The target was a nickel-responsive regulator from Methanomassiliicoccales.

Target sequence: MITSDFSAYAVKIDIHLHERVLSAMLHSRIESLLSAIAKECMAAGATLIGHIKCLATTADHGFLAASVVDERVAPRSRGGLEDGIEEIAIVLNALLYGLSRDKVEEIVKSTAQQELDIPGAHIHLTDLDGDNHHGGHHHEHHAHDH

Starting minibinder: MEILELAIFILDAAEDGNKAEVEYYKSELKKDHPDEPELVKKIVKLLDEFMEKGMSPDEAIREFMEIMRNQ

The two are predicted to dock like this:
């Protein structure tokens, strides 16, 4: 039993799309994001993926709820996205064992930059996990919007 | 996390039959919204009713999103 290595990290990823993209491509990129995070965490030494979940929302072009529980299994999704999306927000929560919370954050952020590198897209990431209690006695302030 | 995301994660976990995840995200709902305990209770009750009715996950998620949109 793993007794001390649980980590949870949550992030909001805001994507502003300045060019038309197909909804099927966004769906595929979101699923690839979950798979890549799971794989990178295991490659970095994670002992067990609990789950990685996300909810992608749009104003009026649908939603996508996706999850992965094992780096070797394709993500499962529910809902659907429609073409014409200009803005999409993805809230992602990763729960796993065997890596520090800071290492999970590093992997999630770098993987998001890589997998969501869409032409004409601009992304912003905002930590959601209450990190000010987990980062020790000194917390570095981030300018989340630039 | 906002109420919408946490509620959807609860519904998704319930469809998977993952009671531990359901309880984890119910706990997160209370933790992330400590100033709104009556609203949280109403949300949890509503989600439990959706799950008791045997609604499909897609129906429950869509109905919940519509309720939140009208609030």
């Amino acid at each position: 039993m793993i007794t001390s290595d649980f980590s949870a990290y949550a992030v909001k990823i805001d994507i502003h799309l300045h060019e038309r993209v197909l909804s099927a491509m966004l769906h595929s990129r979101i699923e690839s994001l979950l798979s890549a995070i799971a794989k990178e965490c295991m490659a970095a030494g994670a002992t067990l993926i609990g789950h990685i979940k996300c909810l992608a929302t749009t104003a009026d072009h649908g939603f996508l709820a996706a999850s992965v529980v094992d780096e070797r299994v394709a993500p499962r999704s529910r809902g659907g996205l429609e073409d014409g999306i200009e803005e999409i927000a993805i809230v992602l929560n990763a729960l796993l064992y065997g890596l520090s919370r800071d290492k999970v954050e590093e992997i999630v952020k770098s993987t998001a930059q890589q997998e969501l590198d869409i032409p004409g897209a601009h992304i912003h990431l905002t930590d959601l996990d209450g990190d000010n209690h987990h980062g020790g006695h000194h917390h570095e302030h981030h300018a989340h919007d630039h | 996390m906002e109420i919408l995301e946490l509620a959807i994660f609860i519904l998704d976990a319930a469809e998977d039959g993952n009671k531990a995840e359901v309880e984890y995200y119910k706990s997160e709902l209370k933790k992330d919204h400590p100033d709104e305990p009556e609203l949280v209770k109403k949300i949890v009750k509503l989600l439990d009713e959706f799950m008791e009715k045997g609604m499909s996950p897609d129906e429950a998620i869509r109905e919940f999103m519509e309720i939140m949109r009208n609030q």

All structures and outcomes here came from computation, and none was checked by experiment.

## Mutant 1: R69M

R69M, in the binder's helix 4, was a predicted loss. Neither arginine nor methionine made steady contact with the target. Contacts shifted elsewhere, including loss of the binder's D16 salt bridge to target R78, but nothing at the mutated site explained the result.

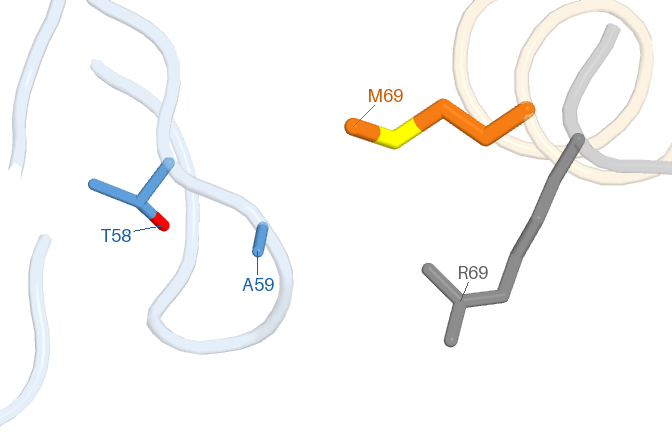
R69M near target T58 and A59, with the old side chain in gray, the new one in orange and target residues in blue. Throughout, dashed lines are the polar contacts of just the one model drawn; the text goes by what most predictions agree on, which may be fewer bonds.

## Mutant 2: D16Y+Y25F

D16Y+Y25F was predicted to impair binding severely. In helix 1, Y16 gained packing and hydrogen bonds but gave up the aspartate's salt bridges to target R76 and R78. In helix 2, F25 lacked the hydroxyl for the tyrosine's hydrogen bonds to target H51 and N93. Either sacrifice could have been responsible.

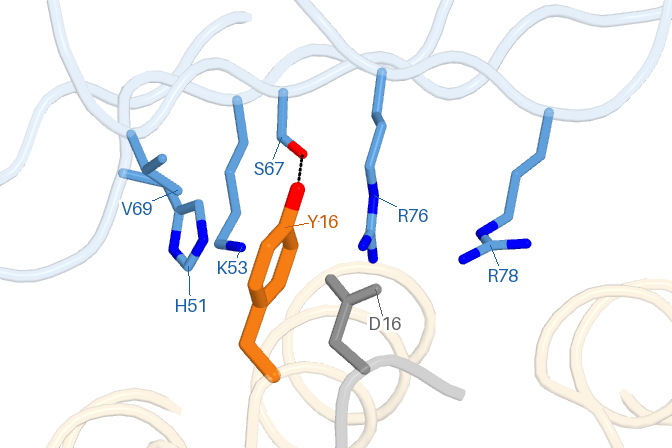
D16Y with target H51, K53, S67, V69, R76 and R78.

## Mutant 3: E5A

E5A was expected to help, and became the best design so far. Like the glutamate, this helix 1 alanine lay against target L55 and V91, so the benefit may have come from taking a bulky, charged group off a hydrophobic patch. The binder's E2 also gained a salt bridge to target K12, and its L4 reached target L55.

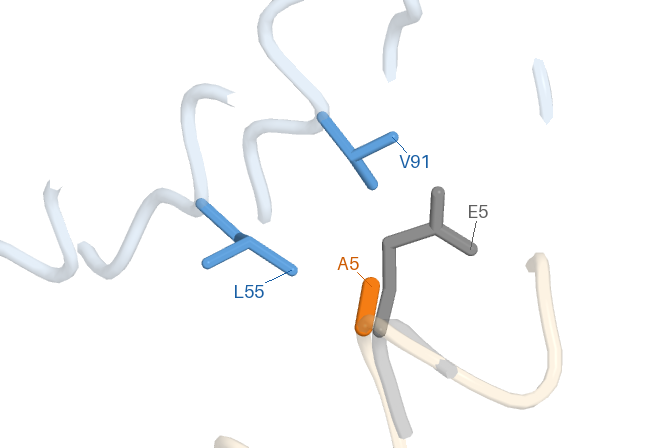
E5A with target L55 and V91.

## Mutant 4: E2Q+F9I+D58S+I61L

E2Q+F9I+D58S+I61L gave a large predicted loss, and the binder could not be placed reliably. Previously, E2 had paired with target K12, F9 had rested on K53 and C54, I61 had covered F63, and D58 had only grazed R78 and G79. The damage could not be traced to one mutation.

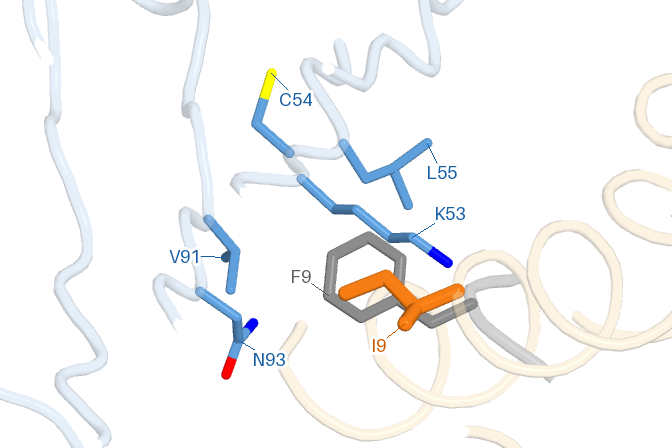
F9I with target K53, C54, L55, V91 and N93.

## Mutant 5: M65R

M65R, in helix 4, was expected to hurt. The methionine had packed against target F63, whereas the arginine hydrogen-bonded to the target's T58 backbone. The binder's R62 also left F63, suggesting that the polar contact was poor compensation for covering this ring.

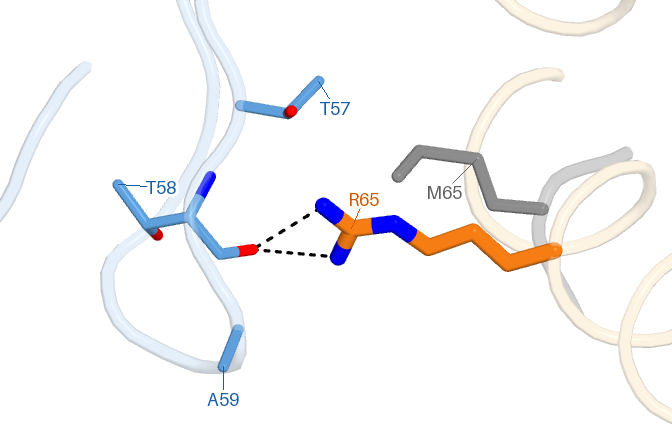
M65R near target T57, T58 and A59, with the old binder superimposed on the new pose.

## Mutant 6: E15D+Y25W

For E15D+Y25W, the prediction was a heavy loss. D15 added a salt bridge to target R78. W25 still packed around target H51 and K53 but lacked the tyrosine's hydrogen bonds, and the binder's E21 lost its hydrogen bond to H51. That made the tryptophan the likelier cause, though it was not tried alone.

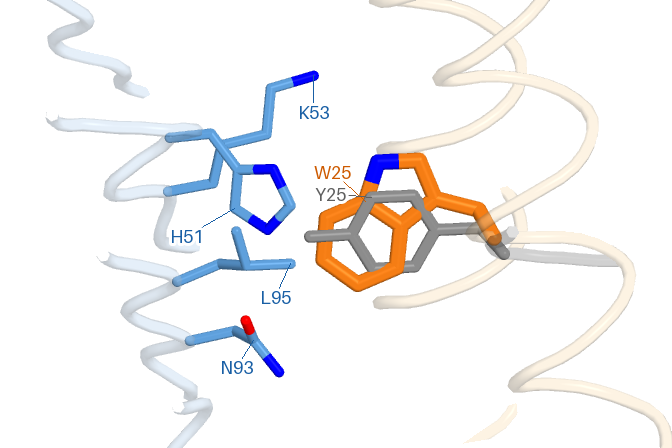
Y25W with target H51, K53, N93 and L95.

## Mutant 7: A13S

A13S left predicted binding essentially unchanged and was not kept. Alanine and serine at this helix 1 position both just brushed target K53, so the added hydroxyl apparently had little to do.

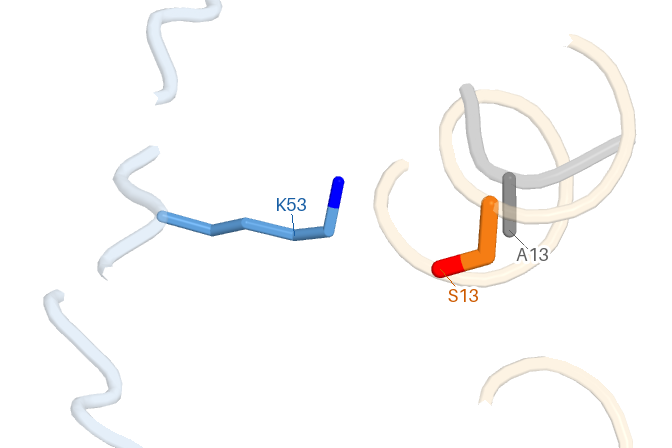
A13S with target K53.

## Mutant 8: A5F

A5F was predicted to impair binding. The ring touched target L55 and V91 as alanine had, but the binder's E2 and L4 lost the contacts they had gained with E5A. The extra bulk may have held this end of the binder off the target.

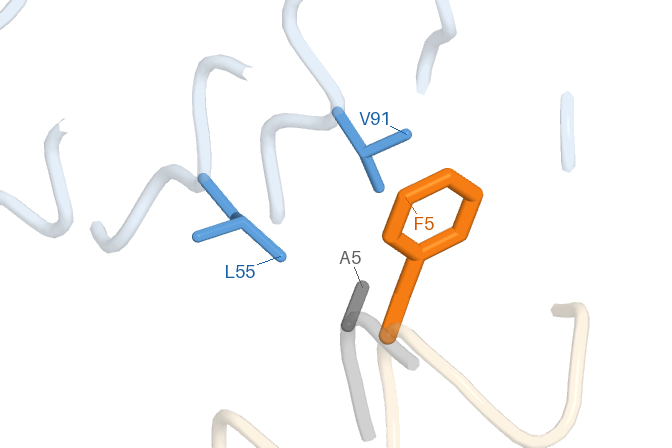
A5F with target L55 and V91.

## Mutant 9: A5L

A5L was expected to hurt badly. Where alanine had fitted against target L55 and V91, leucine left the complex without a dependable pose. Alanine had now outperformed glutamate, phenylalanine and leucine, suggesting limited room, although size alone did not explain why leucine fared worse than phenylalanine.

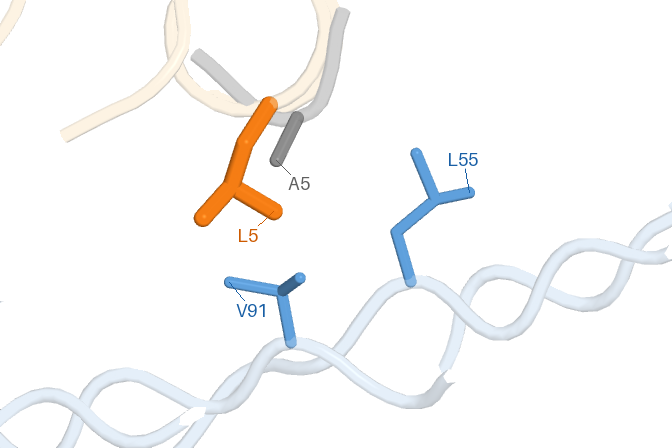
A5L with target L55 and V91.

## Mutant 10: E2P+D12M+E15D+Y24W

E2P+D12M+E15D+Y24W was a predicted gain and, with E5A retained, became the best design so far. Near the N-terminus, P2 traded the salt bridge to target K12 for packing on V91. M12 gave up salt bridges to target K53, R76 and R78 and lay across K53, A65, A66 and S67, while D15 took over the pairing with both arginines. In helix 2, W24 kept the contact with target L95 and also reached the target's A8.

The combination plausibly added nonpolar contact while keeping the arginines paired, but no single mutation could be credited.

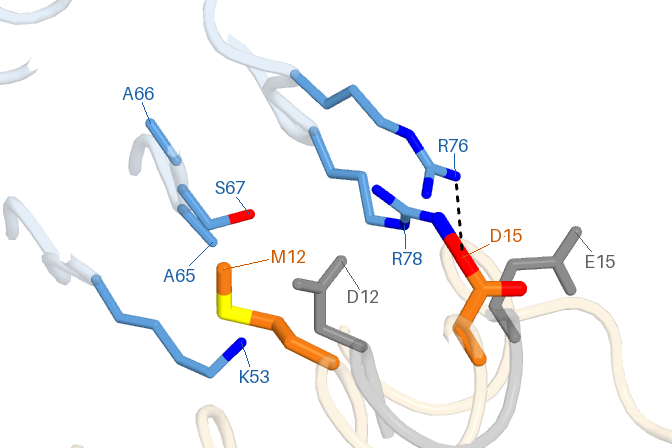
D12M and E15D with target K53, A65, A66, S67, R76 and R78.

## Mutant 11: E21R+D32N

The helix 2 pair E21R+D32N was expected to hurt. E21 had hydrogen-bonded to target H51 and formed a salt bridge with K53. The arginine lost both, instead contacting target L95 and Y97 while still packing on H51. Position 32 hardly met the target before or after, so the charge reversal beside K53 was the more plausible cause.

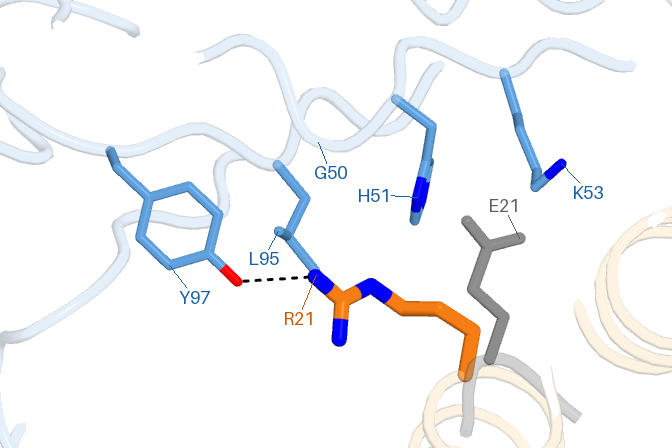
E21R with target G50, H51, K53, L95 and Y97.

## Mutant 12: M1I

M1I produced a predicted loss. The N-terminal methionine had spanned target A10, V91, N93 and L128, while isoleucine kept only A10 and N93. The shorter, branched side chain probably lacked the reach.

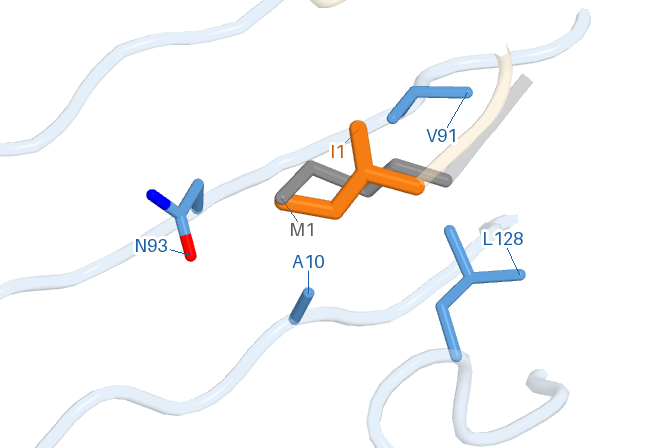
M1I with target A10, V91, N93 and L128.

## Mutant 13: A13S

Tried on the updated design, A13S again made no real predicted difference and was set aside. Position 13 remained at the fringe of target K53 with either side chain.

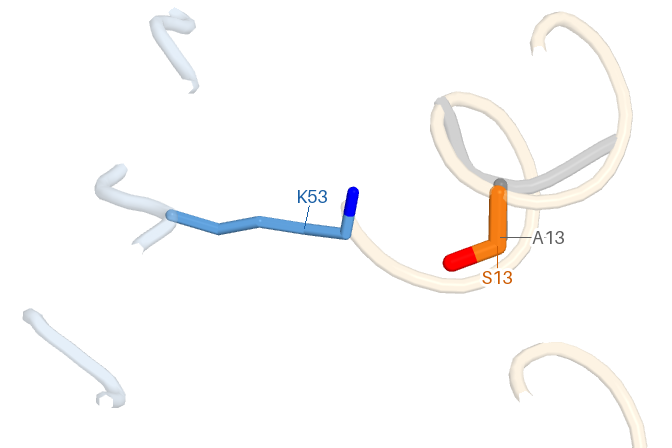
A13S beside target K53.

## Mutant 14: P57L

P57L, in helix 4, was predicted to be about neutral and was not carried forward. Leucine rested against target R78 as proline had, and a new contact between the binder's R69 and target H61 brought no evident benefit.

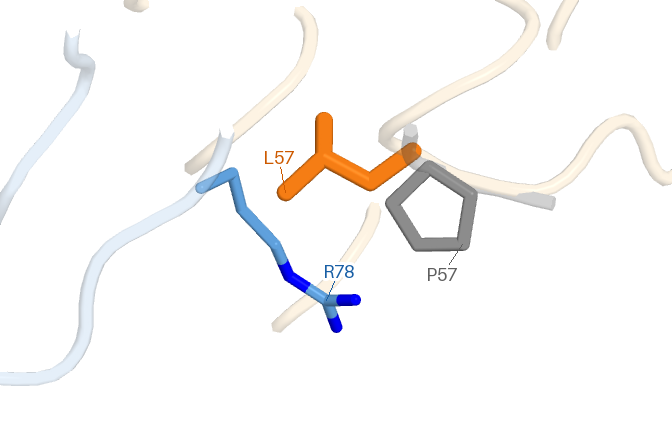
P57L with target R78.

## Mutant 15: Y25T+R62N

Y25T+R62N was predicted to impair binding sharply. The short threonine lost all of the tyrosine's steady contacts with target H51, K53 and N93, and N62 only skimmed target F63, where the arginine had packed. The binder's W24 also lost target A8. Shortening either side chain could have contributed.

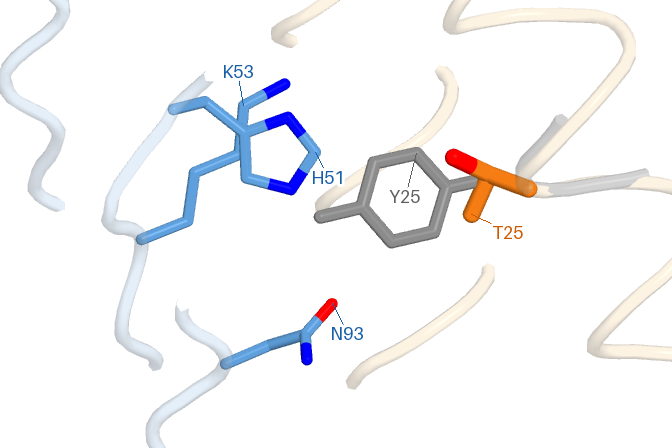
Y25T with target H51, K53 and N93.

## Mutant 16: F9Q+P57A

F9Q+P57A brought a large predicted loss, with no trustworthy pose. F9 had covered target K53, C54 and L55, and P57 had touched R78. Since position 57 had tolerated leucine, exchanging the aromatic ring for a polar amide seemed the likelier problem, though alanine at 57 was not tested separately.

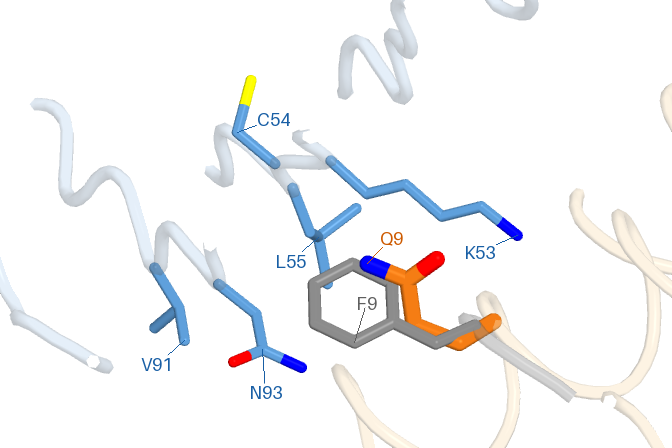
F9Q with target K53, C54, L55, V91 and N93.

## Mutant 17: M12K+Y25F+I61S+R62Q

M12K+Y25F+I61S+R62Q was expected to hurt greatly, and its placement was uncertain. It put a positive charge where M12 had packed beside target K53, removed the Y25 hydroxyl that served target H51 and N93, and replaced I61 and R62, which had both lain on target F63. Any of these might have mattered.

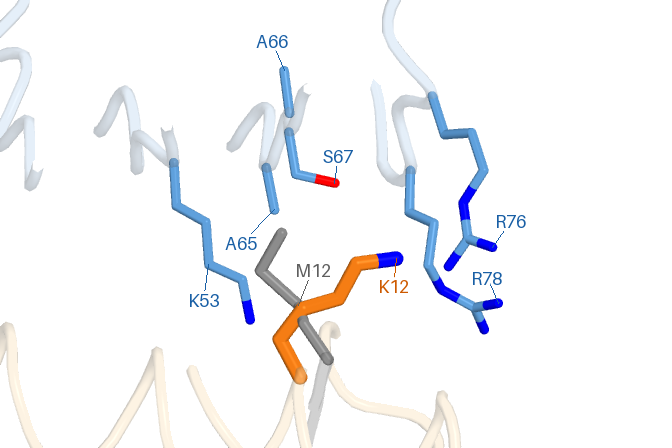
M12K with target K53, A65, A66, S67, R76 and R78.

## Mutant 18: E21A+M55L

E21A+M55L was a predicted loss. A21 scarcely reached target H51 and could make neither the glutamate's hydrogen bond to it nor the salt bridge to K53. The binder's loop position 55 had no steady target contact with either residue, which again pointed to the missing carboxylate.

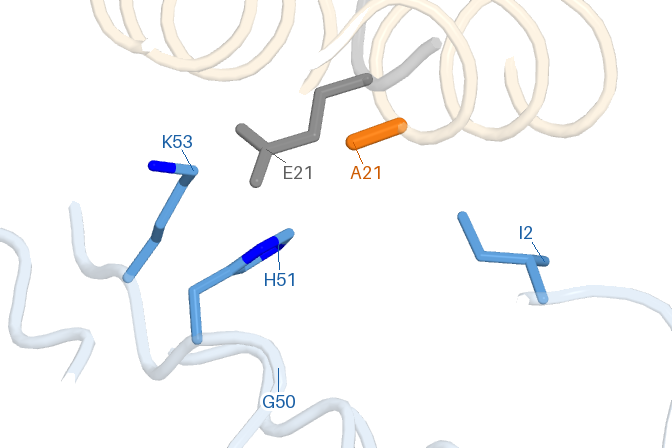
E21A with target I2, G50, H51 and K53.

## Mutant 19: I8A+A13S

I8A+A13S was predicted to improve binding and was kept. The binder's A8, in helix 1, still packed on target L55, and S13 remained marginal to K53. Elsewhere, the binder's F9 lost contact with target L55, and its D58 exchanged a salt bridge to target R78 for a hydrogen bond to the G79 backbone. Because A13S alone had been neutral, I8A probably supplied the gain, perhaps by letting the helix settle more comfortably over L55.

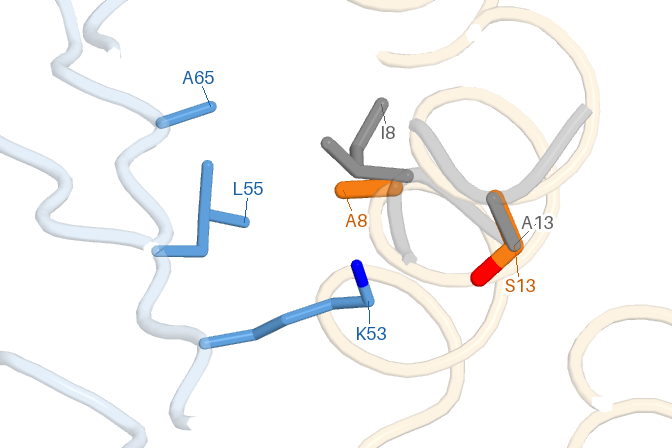
I8A and A13S with target K53, L55 and A65.

## The resulting design

The best design overall carried E2P+E5A+I8A+D12M+A13S+E15D+Y24W. It had a confidently modelled interface and was a large predicted gain over the start.

Final sequence: MPILALAAFILMSADDGNKAEVEWYKSELKKDHPDEPELVKKIVKLLDEFMEKGMSPDEAIREFMEIMRNQ

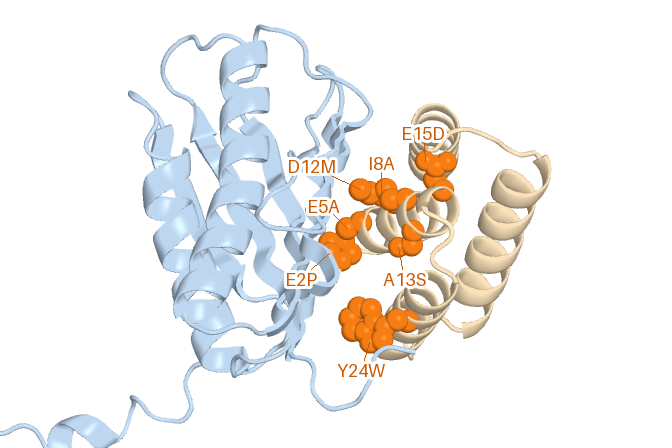
The final complex, with the target in pale blue, the binder in pale orange and side chains that differ from the start as orange spheres.

## What the predictions favor

The predictions favored small side chains facing target L55 and V91: alanine at binder position 5 and probably at 8. Larger nonpolar groups suited neighboring parts of the target's sheet, with M1 reaching from A10 to L128, F9 on K53 and C54, M12 over A65 and A66, and W24 on A8 and L95. In helix 4, I61, R62 and M65 covered target F63.

The target's basic residues were best met by acids, with binder D15 and D16 at R76 and R78, and E21 at H51 and K53. Binder Y25 offered both a ring for packing and a hydroxyl for target H51 and N93. Every mutant that replaced F9, E21 or Y25 was predicted to bind worse, although each also carried other mutations.

The predictions argued against bulk at position 5, a shorter, branched residue at 1, arginine at 65, and probably positive charge near target K53. Positions 13 and 57 tolerated the single substitutions tried there.